Biochemist: The feature that stands out on this target is a tryptophan on one of its strands, with a tyrosine and an aspartate nearby. The target is a DNA-binding protein from Actinomycetes, perhaps one domain of it, and the binder is a nanobody. Here are the starting sequences, numbered sequentially along each chain.
Target: MDANVIASLDPIRLAGARCAECGTTTFPAQADCPRCARRTMNRIELPTEGVLWTWTTQTFQPKAPYAAPSTGFEPFPVGYVDLGDVIVEARLEADPEALRVGTRMRLVPLTLLVDGGQPVIGYAFAPATGGSA
Starting nanobody: QVQLVESGGGLVQAGGSLRLSCAASGYTDYIVEMGWYRQAPGKERELVAGIDIGDGNAYYADSVKGRFTISRDNAKNTVYLQMNSLKPEDTAVYYCAAIREGGPLLKYWGQGTQVTVSS

Predicted structure:
Amino acid sequence: MDANVIASLDPIRLAGARCAECGTTTFPAQADCPRCARRTMNRIELPTEGVLWTWTTQTFQPKAPYAAPSTGFEPFPVGYVDLGDVIVEARLEADPEALRVGTRMRLVPLTLLVDGGQPVIGYAFAPATGGSA
Amino acid sequence: QVQLVESGGGLVQAGGSLRLSCAASGYTDYIVEMGWYRQAPGKERELVAGIDIGDGNAYYADSVKGRFTISRDNAKNTVYLQMNSLKPEDTAVYYCAAIREGGPLLKYWGQGTQVTVSS
């Protein structure tokens, strides 16, 4: 688990940083502001909901170190989720045919099961349903 | 830095058309997406249309499909929003946005241009 990517696991939260001088927000977290070129970034937790900007489908098995599941590679959607001050690229846990520009998205944990290894915990975004928390 | 300048807003009768322009200047290398958001009074800002700078694929919110067309002038780092069959519900400030890749993804905004559709 990269602490500059995931701030906590339960509940899942993403780590970002926001520049004290200009307000630039980044994901992952980093110390230097990409606009000011100074060490002015303060770590923050990012919002857990956002709006889907665009997406594509990963249709080819990624190169190493990715390992396909024992059942074989299956395509999955990847997209840009707009959290307001920052855009996050993420795997989307959704039926690709149901995705629309502007779909409201929520942060979810993603458990990856790899052959011969322990599960790896990552993140994804899924459509926000109309239910309350 | 990237600067985005919108133009083309104004007052138009329902059923009419407007064409918005957004010119990007400054450090425009690595812009990967450009698009348009809008915000009506008392409402949240919403994504209207986007275009991938590399392959030219365009994306639209359901509320504008068939009426609005986004396009790009490859030579000038300019995107356009052609808005046809305008409705009073389209009244909003329209903002150009760009996403630049260079490590983190950075979002840039224009200052906005008012579009008012009268009935």
């Amino acid at each position: 688990m990269d602490a500059n990517v995931i701030a906590s696991l339960d509940p899942i939260r993403l780590a970002g940083a926001r520049c004290a001088e200009c307000g630039t927000t980044t994901f992952p977290a980093q110390a230097d502001c990409p606009r000011c070129a100074r060490r002015t970034m303060n770590r923050i937790e990012l919002p857990t909901e956002g709006v889907l900007w665009t997406w594509t489908t990963q249709t080819f098995q990624p190169k190493a170190p990715y390992a396909a599941p024992s059942t074989g590679f299956e395509p999955f959607p990847v997209g840009y989720v707009d959290l307001g001050d920052v855009i996050v690229e993420a795997r989307l846990e959704a039926d690709p045919e149901a995705l629309r520009v502007g779909t409201r998205m929520r942060l979810v944990p993603l458990t990856l099961l790899v052959d011969g290894g322990q599960p790896v915990i990552g993140y994804a975004f899924a459509p926000a349903t109309g239910g309350s928390a | 830095q990237v600067q985005l300048v919108e133009s083309g807003g104004g007052l138009v009768q329902a059923g009419g058309s407007l064409r918005l322009s957004c010119a990007a200047s400054g450090y425009t290398d690595y812009i990967v997406e450009m698009g348009w958001y809008r915000q009506a009074p008392g409402k949240e800002r919403e994504l209207v249309a986007g275009i991938d700078i590399g392959d030219g694929n365009a994306y639209y919110a359901d509320s504008v499909k068939g009426r609005f067309t986004i396009s790009r002038d490859n030579a000038k780092n300019t995107v356009y929003l052609q808005m046809n069959s305008l409705k009073p519900e389209d009244t909003a400030v329209y903002y150009c946005a760009a996403i630049r890749e260079g490590g983190p993804l950075l979002k840039y905004w224009g200052q906005g241009t008012q579009v008012t559709v009268s009935s």
How does the starting design sit on that tryptophan?

Structural biologist: In the model, the binder's E33, Y37, L47 and I99 all pack against target W53. The rest of CDR3 spreads outward: L105 covers Y80 and I87, P104 meets T26, L106 meets P34, and K107 forms a salt bridge with D82. Everything we discuss, structures and binding outcomes alike, is computed, not measured; it is plausible, but only prediction. A variant replaces the running best only if it is predicted to bind better.

Biochemist: Start in CDR1, next to E33. Would the binder bind better or worse after M34->V?

Structural biologist: Better, by prediction, so V34 is carried forward. The contacts hardly explain it: M34 only grazes W53, and V34 does the same. The binder's Q1 now packs on target R35, which may help a little.

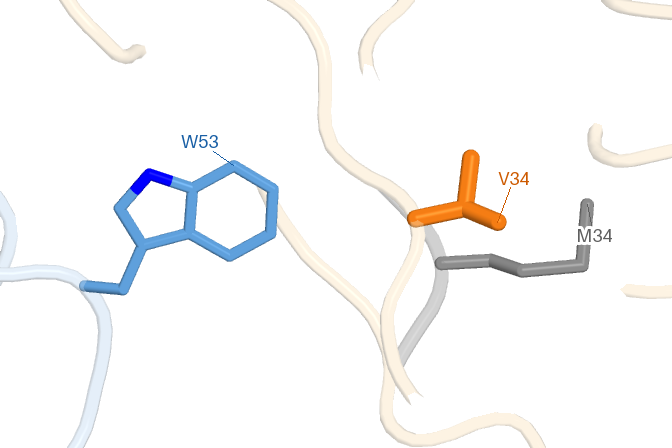
Close-up of M34->V near target W53, with the old side chain in gray, the new one in orange and the target's residues in blue. In every panel, a dashed line is a polar contact in that particular model; a bond that most other predictions lack is treated as absent in the text.

Biochemist: Next, a triple: V34->M, which restores the original residue, plus L105->Y and L106->R in CDR3. We would like to know, if possible, whether this variant should be considered a downgrade from the running best.

Structural biologist: Yes, a large predicted downgrade; the running best stays. L105 had packed on Y80, I87 and E89, and L106 on P34, but the model finds no reliable placement for the variant. M34 was present in the starting design, so the CDR3 mutations are the likelier culprits. Perhaps polar groups suit those greasy spots poorly, though the two aren't separated here.

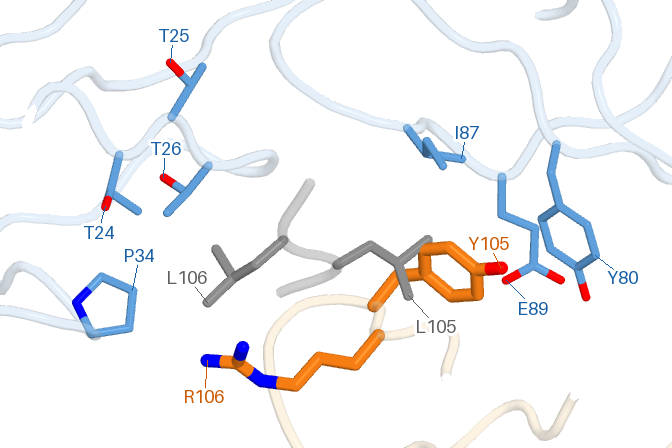
Close-up of L105->Y and L106->R, with target residues including P34, Y80, I87 and E89.

Biochemist: What's the binding verdict on K107->L, near the end of CDR3?

Structural biologist: Unfavorable: much weaker predicted binding, so K107 stays. The lysine pairs with D82 and hydrogen-bonds to the backbone of G84. Leucine has no charge and can do neither, which probably contributes. The variant has no dependable pose of its own to check.

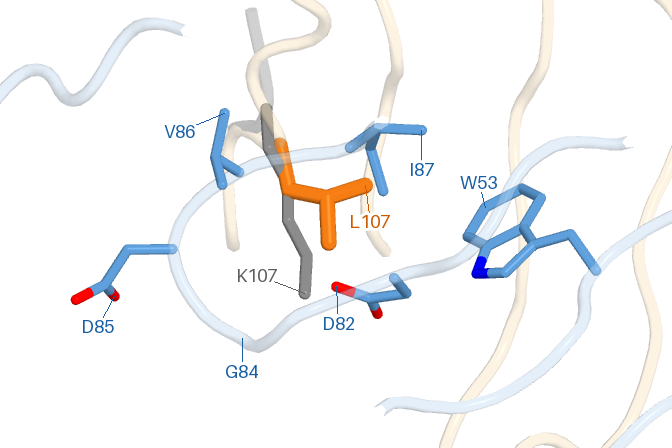
Close-up of K107->L, laid onto the earlier design's pose, with target residues including W53, D82 and G84.

Biochemist: Take V34->L and G35->E in CDR1 together with L106->F in CDR3. Does this combination do anything to binding at all?

Structural biologist: Yes, it is predicted to weaken it greatly, and the running best is unchanged. V34 and G35 only graze W53, while L106 packs on P34. The model can't place the variant with confidence, so the contacts don't say which mutation is to blame. A bulky, charged glutamate replacing a glycine beside W53 is one suspect.

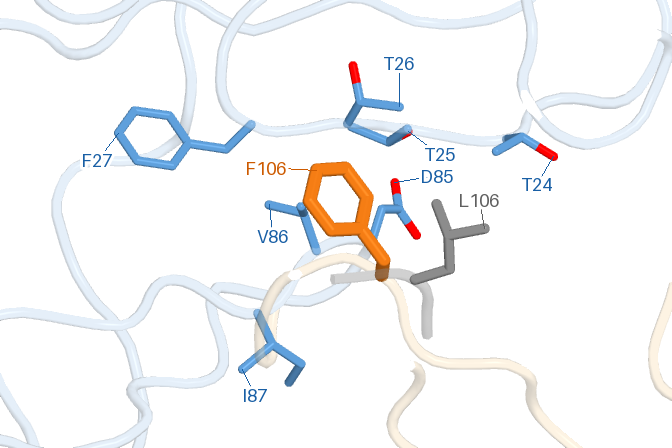
Close-up of L106->F, laid onto the earlier design's pose, with target residues including T26, F27 and I87.

Biochemist: Now E33->H in CDR1, with E101->R and K107->L in CDR3. Would you expect this set to destabilise the binder–target complex?

Structural biologist: No, the complex is likely much more stable, and all three mutations are carried forward. H33 still packs on W53 and Y80. R101 forms a salt bridge with E89 and a hydrogen bond to Y80, where E101 had no steady contact. L107 gives up the D82 pairing and only skims its neighbors, but the binder's R45 now hydrogen-bonds to the backbone of G84. Opposite charges at R101 and E89 may help, but the gain belongs to the set. K107->L alone was predicted to be harmful, so its effect seems to depend on its companions.

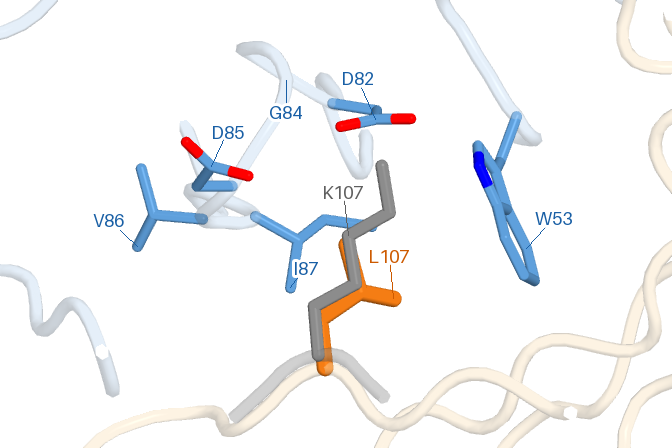
Close-up of K107->L in the triple variant, with target residues including W53, D82 and V86.

Biochemist: Would you be able to tell me whether L105->V, a shorter side chain in CDR3, damages the interface between this binder and the target?

Structural biologist: Yes, predicted binding suffers badly, so L105 stays. Leucine packs on Y80 and I87. Valine is just as greasy but smaller, so it probably fills that space less well, although the model gives no trustworthy pose to confirm it.

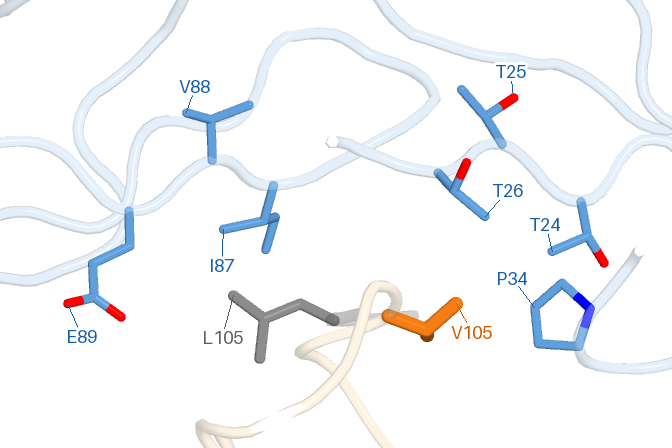
Close-up of L105->V, with target residues including T26, I87 and E89.

Biochemist: Would the binder bind better or worse after R101->E, which restores the original glutamate, together with P104->I, also in CDR3?

Structural biologist: Better, by prediction, and both are carried forward. That is surprising at 101: the salt bridge to E89 and the hydrogen bond to Y80 vanish, leaving E101 near a like charge. I104 keeps the packing on T26, and L107 now packs on V86. Isoleucine's extra greasy surface might help, but the contacts don't settle it, and the pair was only tested together.

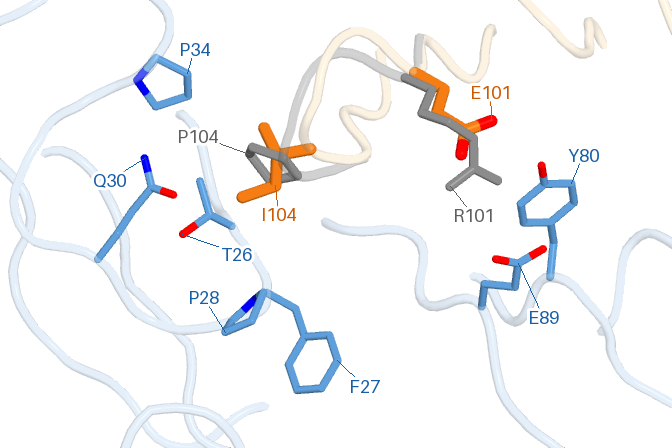
Close-up of P104->I and R101->E, with target residues including T26, Y80 and E89.

Biochemist: Back to 105, this time with an aromatic ring. We would like to know, if possible, whether the L105->F variant should be considered a downgrade from the running best.

Structural biologist: Yes, a predicted downgrade, though a milder one than valine's; L105 stays. F105 touches the same residues as leucine, Y80, I87 and E89, so the contact list doesn't explain the loss. The larger, rigid ring may simply fit less well.

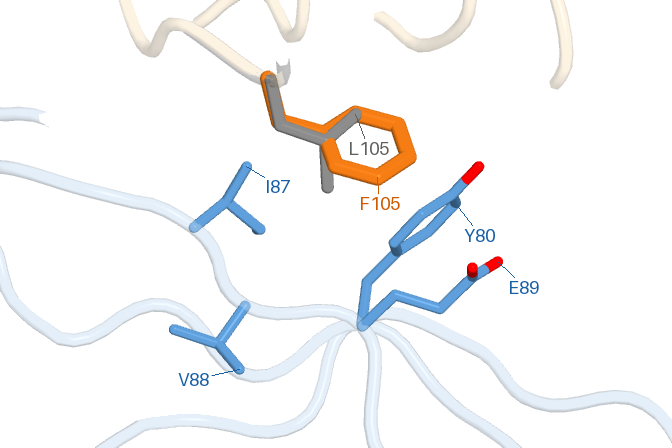
Close-up of L105->F, with target residues Y80, I87, V88 and E89.

Biochemist: What's the binding verdict on I104->Y with L107->R, both in CDR3?

Structural biologist: Unfavorable: much weaker predicted binding, and the running best holds. R107 does gain a salt bridge with D82, packing on W53 and I87, and a hydrogen bond from its backbone to R35. But Y104 leaves T26 for Q30 and P34, the binder's Y37 loses its hydrogen bonds to W53 and D82, and Q1 lets go of R35. The new charge pair apparently doesn't repay those losses, whichever mutation causes them.

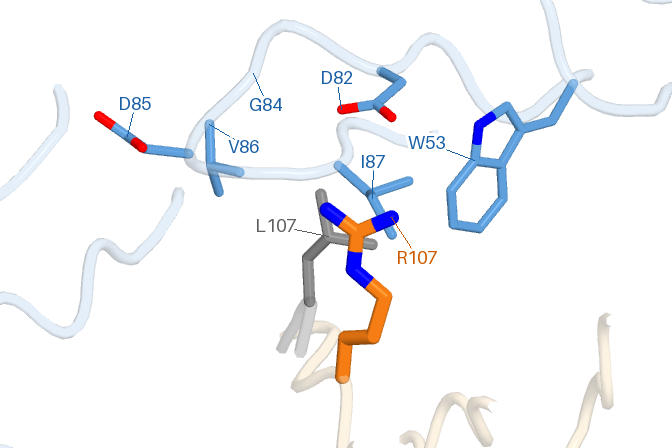
Close-up of L107->R, with target residues including W53, D82 and I87.

Biochemist: Does I99->F, in the CDR3 stretch facing W53, do anything to binding at all when paired with I104->L?

Structural biologist: Yes, it is predicted to weaken it severely, so both isoleucines stay. I99 packs on W53, Y80 and I87, and I104 on T26. With no settled pose for the variant, the blame can't be divided. A bulky phenylalanine crowding the W53 site is a reasonable guess.

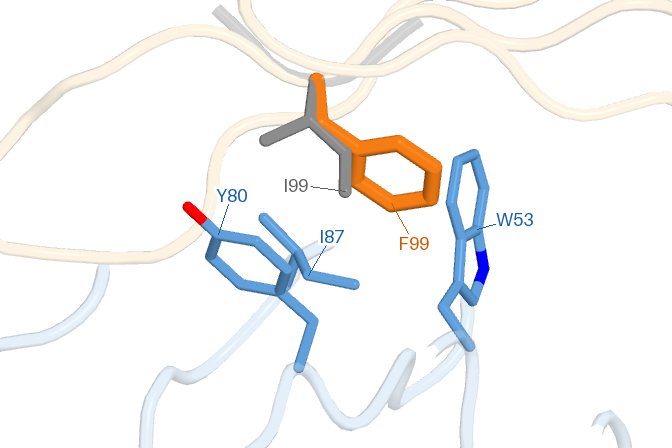
Close-up of I99->F, laid onto the earlier design's pose, with target residues W53, Y80 and I87.

Biochemist: Would you expect V34->I in CDR1 plus Y59->W in CDR2 to destabilise the binder–target complex?

Structural biologist: Yes, the complex is likely far less stable, and the running best remains. Yet the contacts look healthy: I34 still grazes W53, while W59 keeps Y59's packing on W53, T54 and V101 and adds a hydrogen bond to the backbone of W53. So the contacts don't explain the loss. Added bulk is a possible cause, at either position.

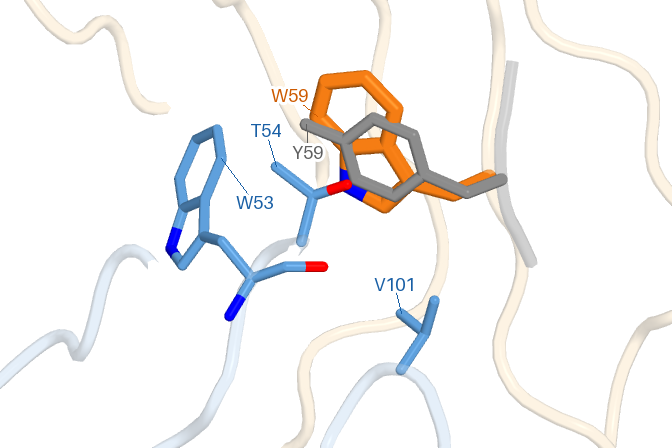
Close-up of Y59->W, with target residues W53, T54 and V101.

Biochemist: Would you be able to tell me whether L107->H, on its own, damages the interface between this binder and the target?

Structural biologist: Yes, predicted binding suffers heavily, so L107 stays. Leucine packs on V86, and histidine is more polar, so it probably suits that greasy neighbor less. The model offers no firm pose for H107.

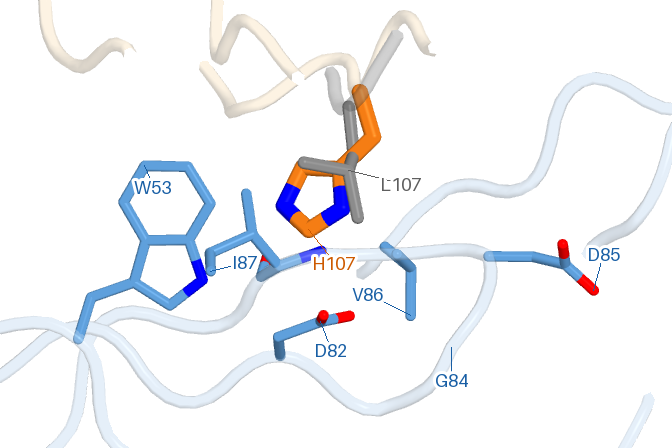
Close-up of L107->H, laid onto the earlier design's pose, with target residues including D82, D85 and V86.

Biochemist: Another triple: Y59->F in CDR2, with I99->V and L106->W in CDR3. Would the binder bind better or worse?

Structural biologist: Much worse, by prediction, and nothing is carried forward. F59 and V99 keep the contacts of the residues they replace, and W106 holds P34 while adding T26. A contact count would miss this loss. Tyrosine's missing hydroxyl or tryptophan's bulk could matter, but this variant can't tell us which.

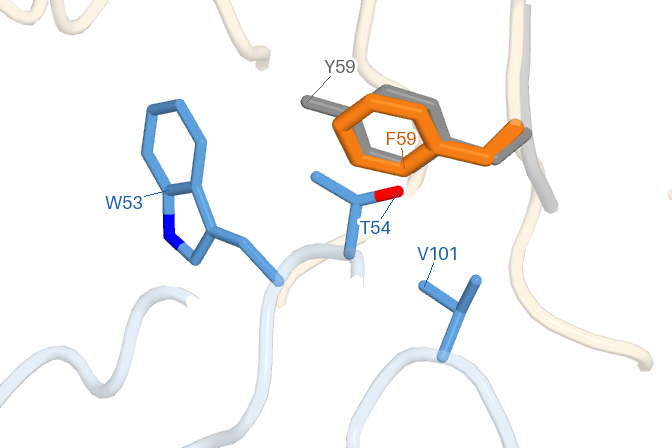
Close-up of Y59->F, with target residues W53, T54 and V101.

Biochemist: We would like to know, if possible, whether G35->L in CDR1 with L107->I in CDR3 should be considered a downgrade from the running best.

Structural biologist: Yes, a large predicted downgrade; the running best stands. L35 packs on W53, but the binder's H33 and A97 lose their own packing there, and Q1 loses R35. I107 keeps V86 and adds I87, plus a hydrogen bond from its backbone to R35. The larger side chain at 35 may be displacing its neighbors, though L107->I could share the blame.

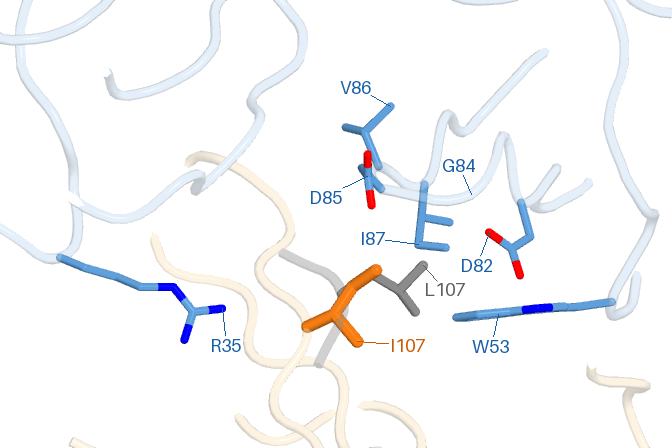
Close-up of L107->I, with target residues including R35, V86 and I87.

Biochemist: What's the binding verdict on I99->V alone?

Structural biologist: Indifferent: no real change predicted, so I99 stays. Valine keeps W53 and I87 but loses Y80. The two side chains are similarly greasy and close in size, which probably explains the tolerance. It also suggests that the earlier triple failed mainly through Y59->F, L106->W or both.

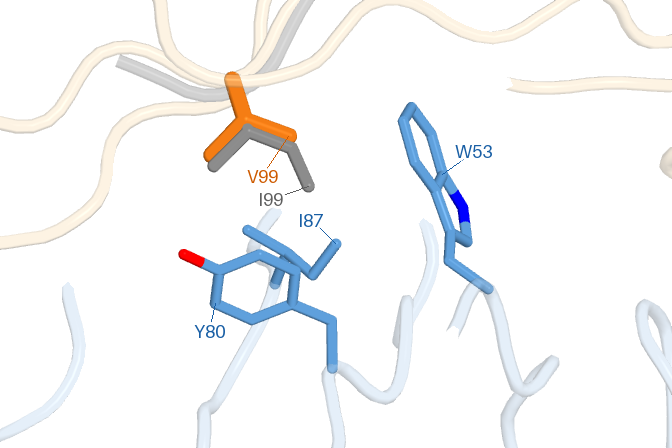
Close-up of I99->V, with target residues W53, Y80 and I87.

Biochemist: Last, does V32->E in CDR1 do anything to binding at all?

Structural biologist: Not really; it is predicted to be neutral, and V32 stays. Valine only brushes Y80, while E32 makes a hydrogen bond to it. That bond may be offset by the cost of burying a charge.

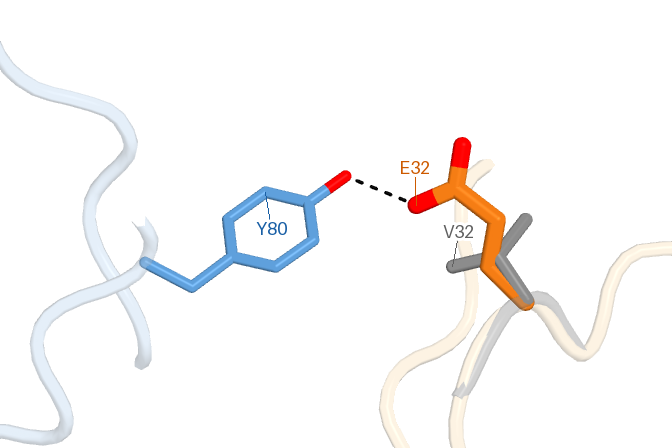
Close-up of V32->E, with target residue Y80.

Biochemist: So which design finishes on top?

Structural biologist: The one that took up R101->E and P104->I. It differs from the start by E33->H, M34->V, P104->I and K107->L, and is predicted to bind far more strongly.
Final nanobody: QVQLVESGGGLVQAGGSLRLSCAASGYTDYIVHVGWYRQAPGKERELVAGIDIGDGNAYYADSVKGRFTISRDNAKNTVYLQMNSLKPEDTAVYYCAAIREGGILLLYWGQGTQVTVSS

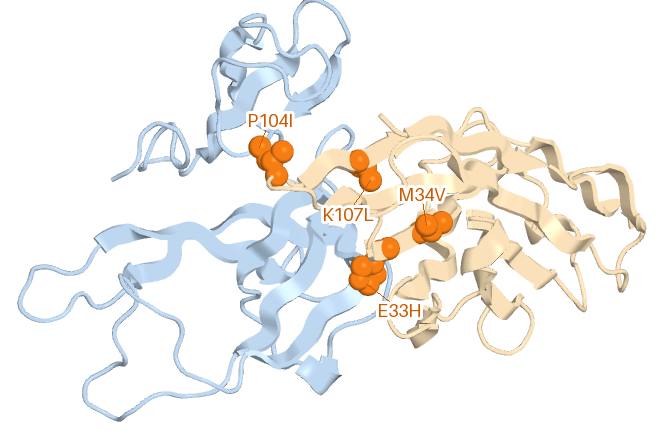
The whole final complex, with the target in pale blue, the binder in pale orange and the side chains that differ from the start as orange spheres.

Biochemist: What does this target want from a binder, then?

Structural biologist: The predictions favor a greasy, closely fitted surface around W53, Y80 and I87. L105 is the clearest case: valine and phenylalanine each lose ground alone, and tyrosine fails in company. At 99, isoleucine or valine serves against W53, while phenylalanine is suspect. Position 33 works with histidine, which packs on W53 and Y80.

Keep Y59 beside W53, T54 and V101, and L106 against P34; every variant changing either one fails, though always in combination. Isoleucine at 104 suits T26, with tyrosine and leucine doubtful for the same reason. Small residues look safest at 34 and 35, although M34->V is the only change there tested alone.

Position 107 depends on context. Lysine, paired with D82, serves the starting framework, but leucine against V86 suits the final one, where histidine fails alone and arginine and isoleucine fail in combinations. Avoid chasing single polar contacts: E32 gains one for nothing, and the design improves even as R101's salt bridge disappears. Above all, avoid judging a mutation by its contact list alone, because several variants here keep their contacts and are still predicted to bind worse.